The starting design was a nanobody set against a largely helical patch of a DUF4219 domain-containing protein from Agaricales. Every structure and outcome here reflects a computed prediction, not a laboratory measurement.

Target: MSDTTSTNVYRIDPLLGAENYAVWKIKMTDILTDQSLLEYADGSSKPPEKDDAALAAWKTKDRKALSTIRLRVGDGPLVYIAGATTSKQAWDALSVDVRSA

Starting nanobody: EVQLVESGGGLVQPGGSLRLSCAASGRTSSIDLIGWFRQAPGQEREFVALIDWNGDITDYSDSAKGRFTISRDNAKNTVYLQMNSLKPEDTGVYFCAAIAANSVEFGYWGQGTQVTVSS

This is the structural model for those sequences.
Amino acid sequence: MSDTTSTNVYRIDPLLGAENYAVWKIKMTDILTDQSLLEYADGSSKPPEKDDAALAAWKTKDRKALSTIRLRVGDGPLVYIAGATTSKQAWDALSVDVRSA
Amino acid sequence: EVQLVESGGGLVQPGGSLRLSCAASGRTSSIDLIGWFRQAPGQEREFVALIDWNGDITDYSDSAKGRFTISRDNAKNTVYLQMNSLKPEDTGVYFCAAIAANSVEFGYWGQGTQVTVSS
Repeated sequence: MSDTTSTNVYRIDPLLGAENYAVWKIKMTDILTDQSLLEYADGSSKPPEKDDAALAAWKTKDRKALSTIRLRVGDGPLVYIAGATTSKQAWDALSVDVRSA
Repeated sequence: EVQLVESGGGLVQPGGSLRLSCAASGRTSSIDLIGWFRQAPGQEREFVALIDWNGDITDYSDSAKGRFTISRDNAKNTVYLQMNSLKPEDTGVYFCAAIAANSVEFGYWGQGTQVTVSS
């Protein structure tokens, strides 16, 4: 019953703002890479257009990436990604709205 | 190599319930996503439900939402589809299918189990 992807294995300080964005992004990138989810967040994986099974699989992996990001964002910056429906939307919004703020 | 074996299909009246099981064996640690598809006679195979093998993320087709629940028992390497409020349009052969890590294609398929919803 052990879940090797539990939050205790990947515990990092949540994103609080511009002051910890750079370190947070390094650690978050490592977490996403270890789970084979970075390609959804950075946009290099595109949703398939015609195959319902492949689209369902892609959406499920993208939701895992999105959830992984959201769980490590503090309440303040979370406002910038509350409306994001893809992991890429969230990843990009944090880069624009938190890094620059 | 992963082998998938479905069970639990049968004949049920409209409004009834069935629970399908998919037992996975072989190199099950290579499974990333696993789920259920169905095919009615003369129709294309359609997605029903999907769960990640190691987590709690699920996805459902519009026709399954609210009536069907996918779950898994890691100790038994088994995935379940609880089907409630069954309708004649749910009739078909239900297939278990899995995606291995580093793939986006369902490369492993079971033989299918027949579900018939009929008065």

With each chain numbered sequentially, binder Phe37, Phe47, Leu50 and Phe106 covered target Ala53, Ala56 and Ala57, while binder Leu33 lay against Ala57, Thr60 and Lys61. Alongside, the target offered a basic cluster: Lys61, Arg63 and Lys64. Binder Asp32 formed salt bridges with both lysines, and Asp59 with the arginine. Binder Asp52 and Ile57 also leaned on this cluster, and Thr58 and Ser103 added backbone hydrogen bonds.

## Positions 50 and 106

With p.Leu50Phe/p.Phe106Tyr, computed binding went down. Binder Leu50 had covered target Ala56 and Ala57, and Phe106 had covered Ala53. The mutant could not be placed reliably; extra bulk may have prevented a close approach to these alanines.

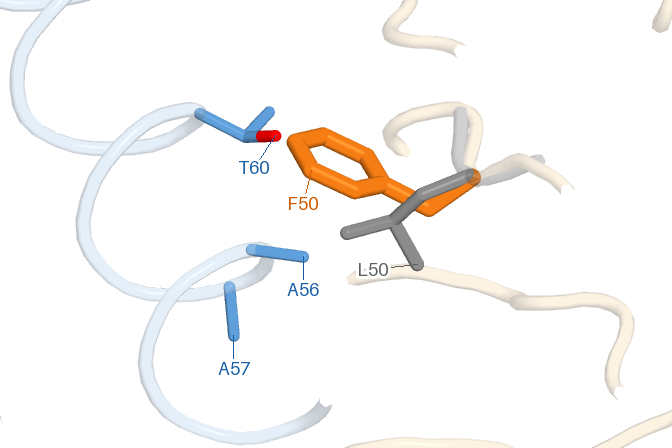
Replacement p.Leu50Phe is overlaid on the earlier pose, with the old side chain gray, the new one orange, and target Ala56, Ala57 and Thr60 blue. Here and below, any dashes link polar atoms that lie close in one sampled model; the text goes by what most predictions agree on, which may be fewer bonds.

## Positions 50 and 59

The pair p.Leu50Phe/p.Asp59Lys was predicted to be damaging, and no dependable pose emerged. Lysine reversed the charge that had paired with target Arg63, making repulsion plausible, although the phenylalanine could also have been responsible.

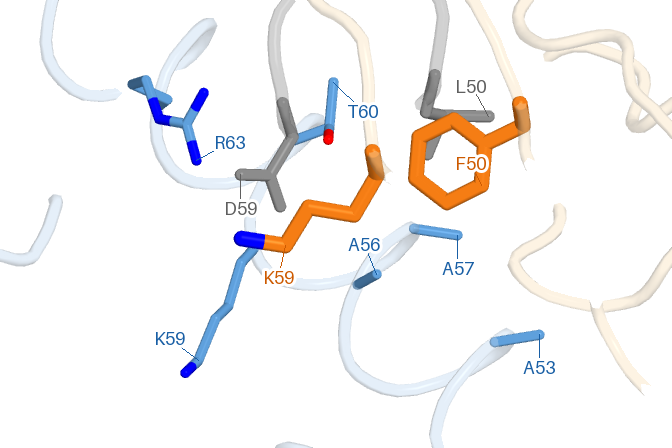
Replacements p.Leu50Phe/p.Asp59Lys appear with target Ala56, Ala57, Lys59 and Arg63.

## Position 103

Replacement p.Ser103Thr was predicted to be tolerated, with essentially no change. The hydrogen bond to target Lys61 persisted, as suits a bond made through the backbone. The starting nanobody remained the working design, the best so far and the basis for the next mutant.

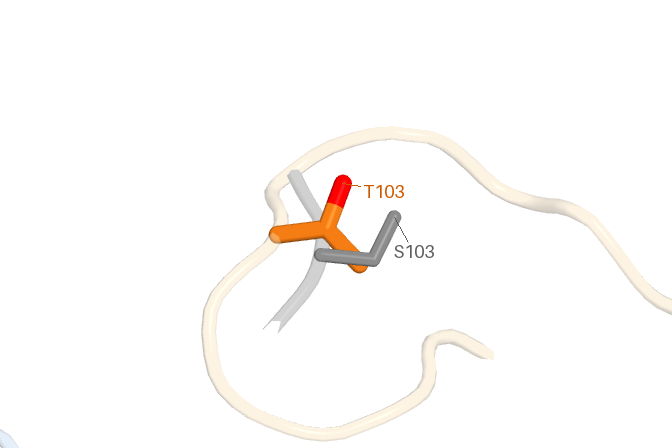
Replacement p.Ser103Thr is shown with no target residue near enough to draw.

## Positions 52, 59 and 106

In p.Asp52Tyr/p.Asp59Lys/p.Phe106Ile, the modelled interaction got weaker. The original residues had met target Lys64, Arg63 and Ala53, respectively; the new arrangement was uncertain. Removing two acids beside a basic cluster was a plausible cause, though not an isolated one.

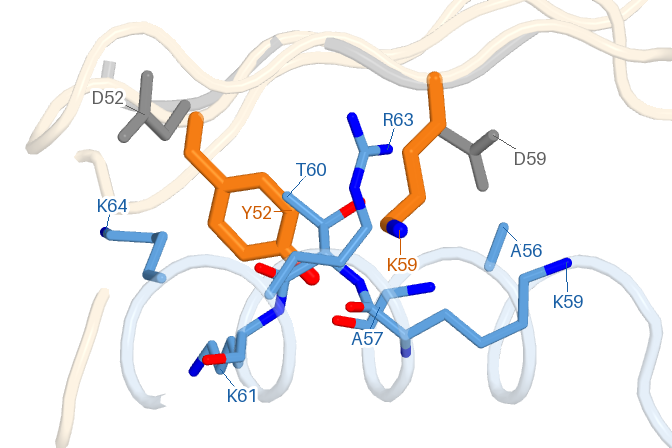
Replacements p.Asp52Tyr/p.Asp59Lys are overlaid on the earlier pose near target Lys59, Arg63 and Lys64.

## Positions 57 and 103

With p.Ile57Leu/p.Ser103Thr, computed binding went up, and this mutant became the working design. Binder Leu57 kept isoleucine's packing against target Arg63 and Lys64 but not Thr60, while Thr103 now only grazed Lys61. These contacts did not explain the gain, although the neutrality of p.Ser103Thr alone pointed toward the leucine.

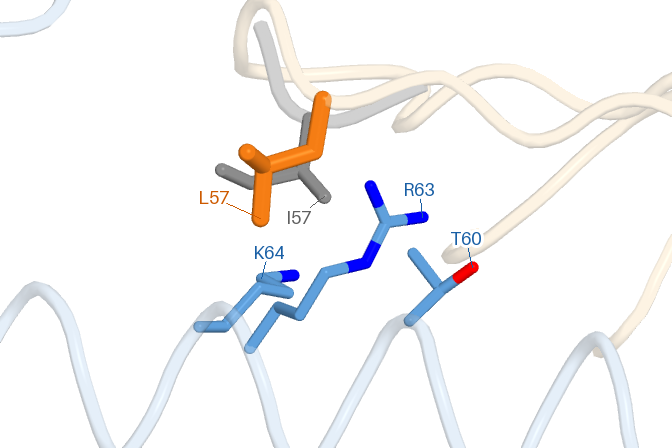
Replacement p.Ile57Leu faces target Thr60, Arg63 and Lys64.

## Position 104

Replacement p.Val104Met made the modelled interaction weaker. Valine had lightly brushed target Tyr40, Ala54 and Ala57; methionine settled against Ala57, Trp58 and Lys61. Binder Leu33 meanwhile lost its contact with Lys61, suggesting that the longer side chain gained packing at a neighbour's expense.

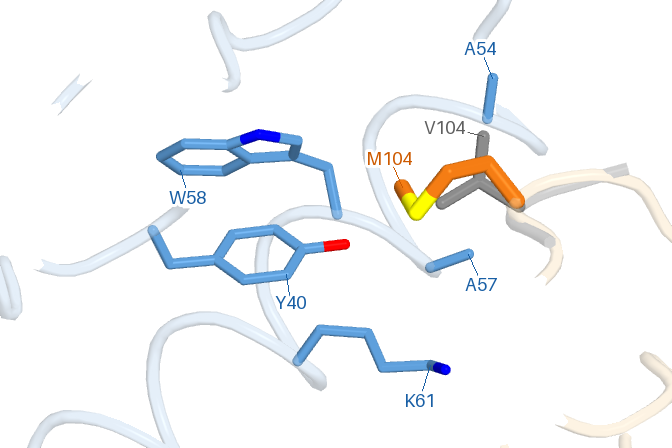
Replacement p.Val104Met sits among target Tyr40, Ala54, Ala57, Trp58 and Lys61.

## Position 33

On its own, p.Leu33Phe was predicted to be severely damaging. Leucine had fitted against target Ala57, Thr60 and Lys61, whereas the mutant found no convincing placement. Both residues are hydrophobic, so size and shape probably mattered here.

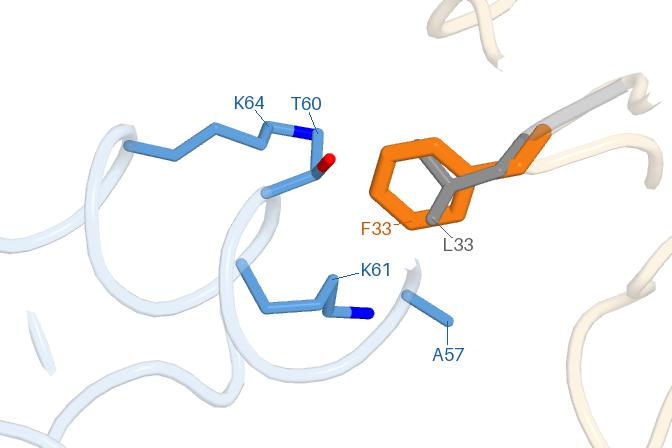
Replacement p.Leu33Phe is overlaid on the earlier pose beside target Ala57, Thr60 and Lys61.

## Position 57

After p.Leu57Ala, computed binding went down sharply, and the pose became uncertain. Leucine had rested on target Arg63 and Lys64. Such residues carry their charges on long hydrocarbon stems, which alanine was presumably too short to cover.

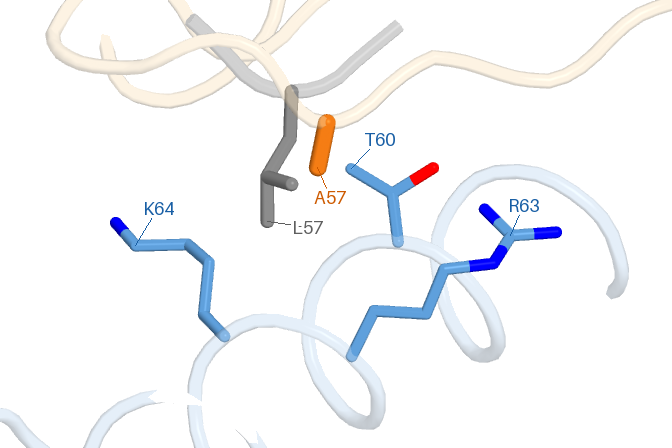
Replacement p.Leu57Ala appears with target Thr60, Arg63 and Lys64.

## Position 50

The isomeric replacement p.Leu50Ile left computed binding about level and was not retained. Packing shifted from target Ala56 and Thr60 to Ala57. Binder Asp59 gained a salt bridge to target Lys59 while binder Asp52 lost its packing on Lys64, changes that may have cancelled.

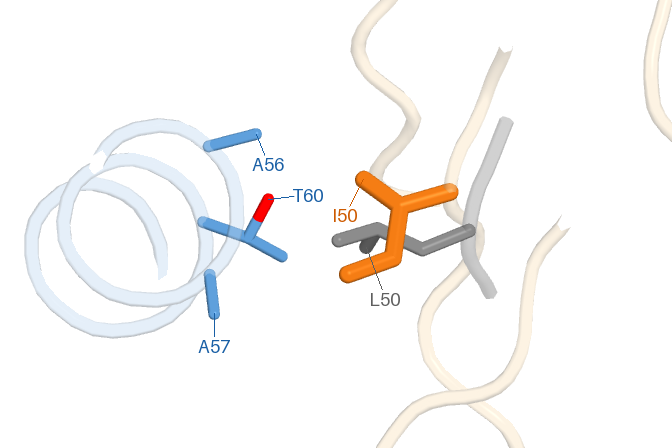
Replacement p.Leu50Ile lies beside target Ala56, Ala57 and Thr60.

## Positions 32 and 57

With p.Asp32Gly/p.Leu57Tyr, the modelled interaction got much weaker, leaving no trustworthy pose. Glycine removed the carboxylate bridging target Lys61 and Lys64, and tyrosine put a large ring where leucine had met Arg63 and Lys64. Either could have caused the loss.

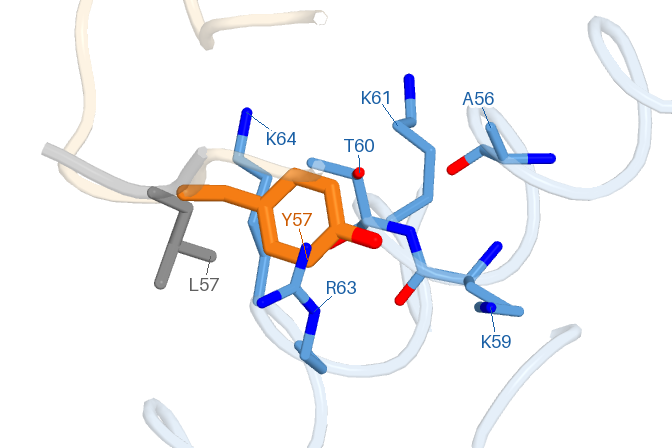
Replacement p.Leu57Tyr is overlaid on the earlier pose near target Thr60, Arg63 and Lys64.

## Position 101

Replacement p.Ala101Pro was predicted to be highly advantageous and entered the working design. Alanine had made no consistent contact, but binder Pro101 and Ala100 now both formed backbone hydrogen bonds to target Lys61. Binder Val104 also gained packing on Ala54, and binder Asp59 a salt bridge to target Lys59. Proline restricts backbone rotation and may have held this loop, CDR3, with its carbonyls facing Lys61.

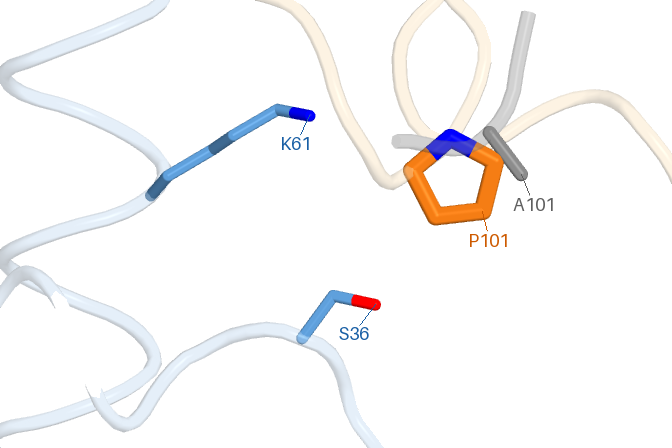
Replacement p.Ala101Pro appears with target Ser36 and Lys61.

## Positions 99, 102 and 107

For p.Ile99Val/p.Asn102Asp/p.Gly107Asp, computed binding went up, and all three replacements were carried forward. Before and after, binder position 99 skimmed target Ala57 and Lys61, position 102 skimmed Ser36 and Lys61, and position 107 had no regular partner. The contacts thus offered no explanation, though added negative charge may have complemented the basic surface.

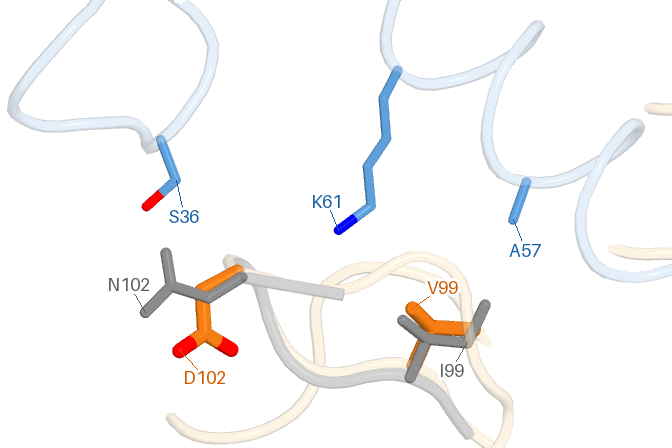
Replacements p.Ile99Val/p.Asn102Asp are shown near target Ser36, Ala57 and Lys61.

## Positions 32, 50 and 101

Mutant p.Asp32Ile/p.Leu50Arg/p.Pro101Asn had a far weaker modelled interaction and could not be positioned with confidence. It gave up the acid that paired with target Lys61 and Lys64, put a positive charge where leucine had covered Ala56 and Thr60, and removed the proline bonded to Lys61. Their separate costs were unresolved.

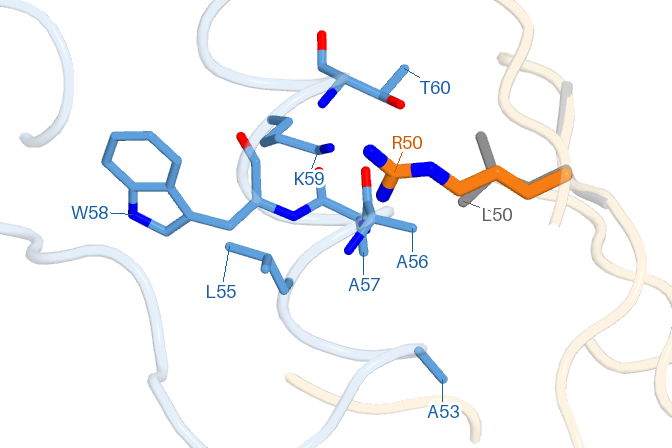
Replacement p.Leu50Arg is overlaid on the earlier pose by target Ala56, Ala57 and Thr60.

## Positions 32, 103 and 104

Together, p.Asp32Ser/p.Thr103Pro/p.Val104Trp sent computed binding steeply down, and the pose changed. Tryptophan kept valine's contacts with target Ala54, Ala57 and Trp58, reached Pro48 and Lys61, and hydrogen-bonded to Glu39 and Tyr40. However, binder position 32 lost its salt bridges, and position 103 its backbone bond to Lys61, which the working design had regained. The broader packing apparently could not compensate.

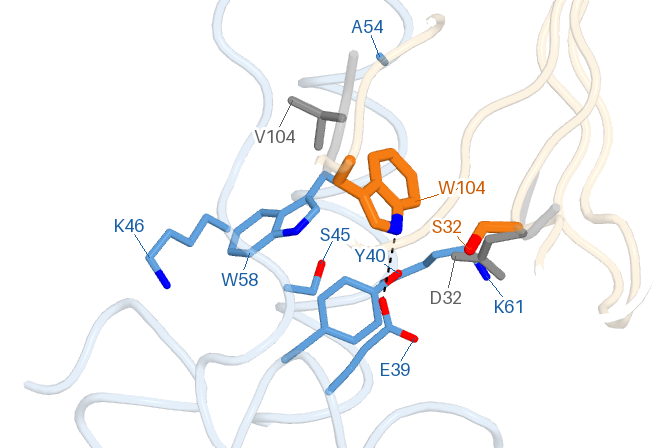
Replacements p.Asp32Ser/p.Val104Trp appear near target Glu39, Tyr40, Trp58 and Lys61, with the earlier binder overlaid on the mutant's pose.

## Positions 50, 57 and 99

The combination p.Leu50Ile/p.Leu57Phe/p.Val99Ala was predicted to be damaging. Binder Ile50 exchanged target Thr60 for Ala57, Phe57 added Ser67 to leucine's contacts, and Ala99 lost valine's light touch on Ala57 and Lys61. Binder Phe106 also reached Ala57. This mixture did not clearly account for the decline.

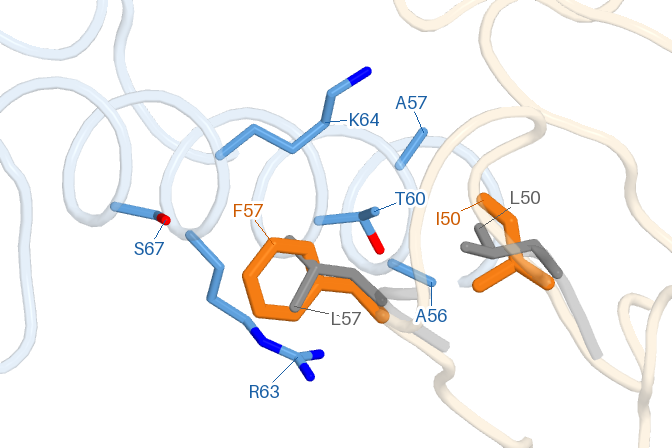
Replacements p.Leu50Ile/p.Leu57Phe face target Ala56, Ala57, Arg63, Lys64 and Ser67.

## Positions 57 and 102

With p.Leu57Pro/p.Asp102Glu, the modelled interaction got much weaker. Binder Glu102 remained as peripheral as aspartate, but Pro57 lost hold of target Arg63 and Lys64. Binder Asp52 also parted from Lys64, and Thr58 gained contact with target Thr60 as Leu50 lost it. The pattern suggested that proline had distorted the CDR2 region.

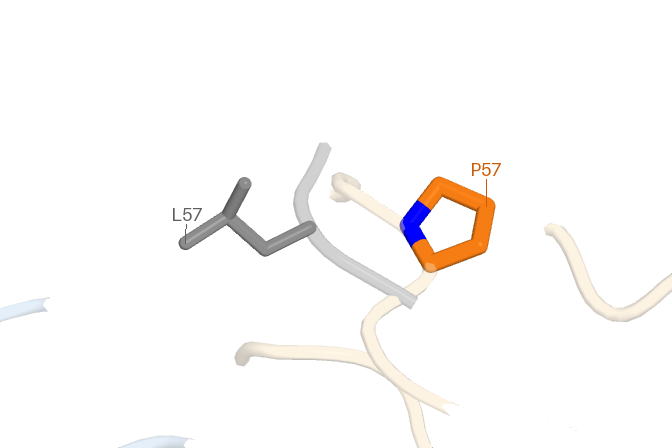
Replacement p.Leu57Pro is shown with the earlier binder overlaid on the mutant's pose and no target residue within drawing range.

## Positions 57 and 101

Under p.Leu57Glu/p.Pro101Trp, computed binding went down. Glutamate preserved packing on target Arg63 and Lys64 and added a salt bridge to Arg63, while binder Asp32 gained packing on Lys61. Tryptophan, however, exchanged proline's backbone bond for glancing contacts with target Gln35, Ser36, Lys61 and Lys64, a loss that may have outweighed those gains.

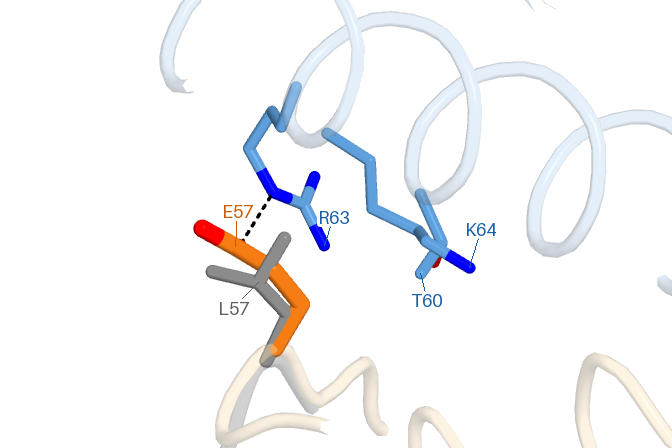
Replacement p.Leu57Glu lies beside target Thr60, Arg63 and Lys64.

## The resulting design

The best design carried p.Ile57Leu/p.Ile99Val/p.Ala101Pro/p.Asn102Asp/p.Ser103Thr/p.Gly107Asp. Its interface was confidently modelled, and its predicted binding was far stronger than at the start.

Final sequence: EVQLVESGGGLVQPGGSLRLSCAASGRTSSIDLIGWFRQAPGQEREFVALIDWNGDLTDYSDSAKGRFTISRDNAKNTVYLQMNSLKPEDTGVYFCAAVAPDTVEFDYWGQGTQVTVSS

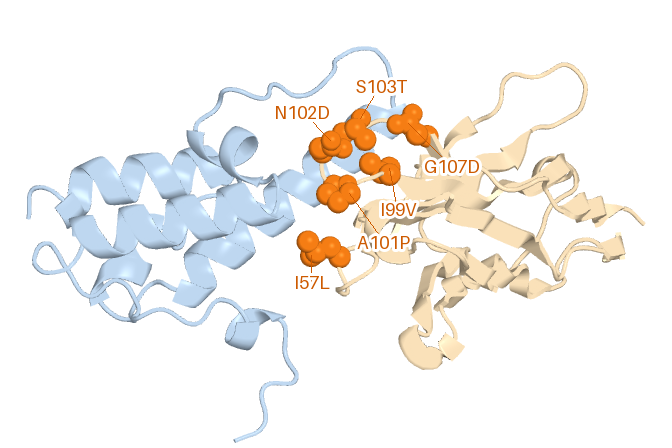
The whole complex shows the target in pale blue and the binder in pale orange, with side chains that differ from the start as orange spheres.

The predictions favored a binder that covered the target's alanines closely and surrounded its basic cluster with acids and backbone carbonyls. Binder Leu33, Leu50 and Val104 supplied moderately sized aliphatic packing, supported by Phe37, Phe47 and Phe106; isoleucine was tolerated at position 50. Binder Asp32 paired with target Lys61 and Lys64, Asp52 with Lys64, and Leu57 lay across Arg63 and Lys64. With proline at 101, the backbones of binder residues 100, 101 and 103 converged on target Lys61.

The predictions disfavored phenylalanine at binder position 33, methionine at 104 and alanine at 57. Combined replacements also argued, less directly, against bulky residues at 50, a positive charge at 59, and the loss of Asp32, Leu57 or Pro101. Additional contacts alone did not ensure stronger computed binding, particularly when they came at the expense of those already holding target Lys61.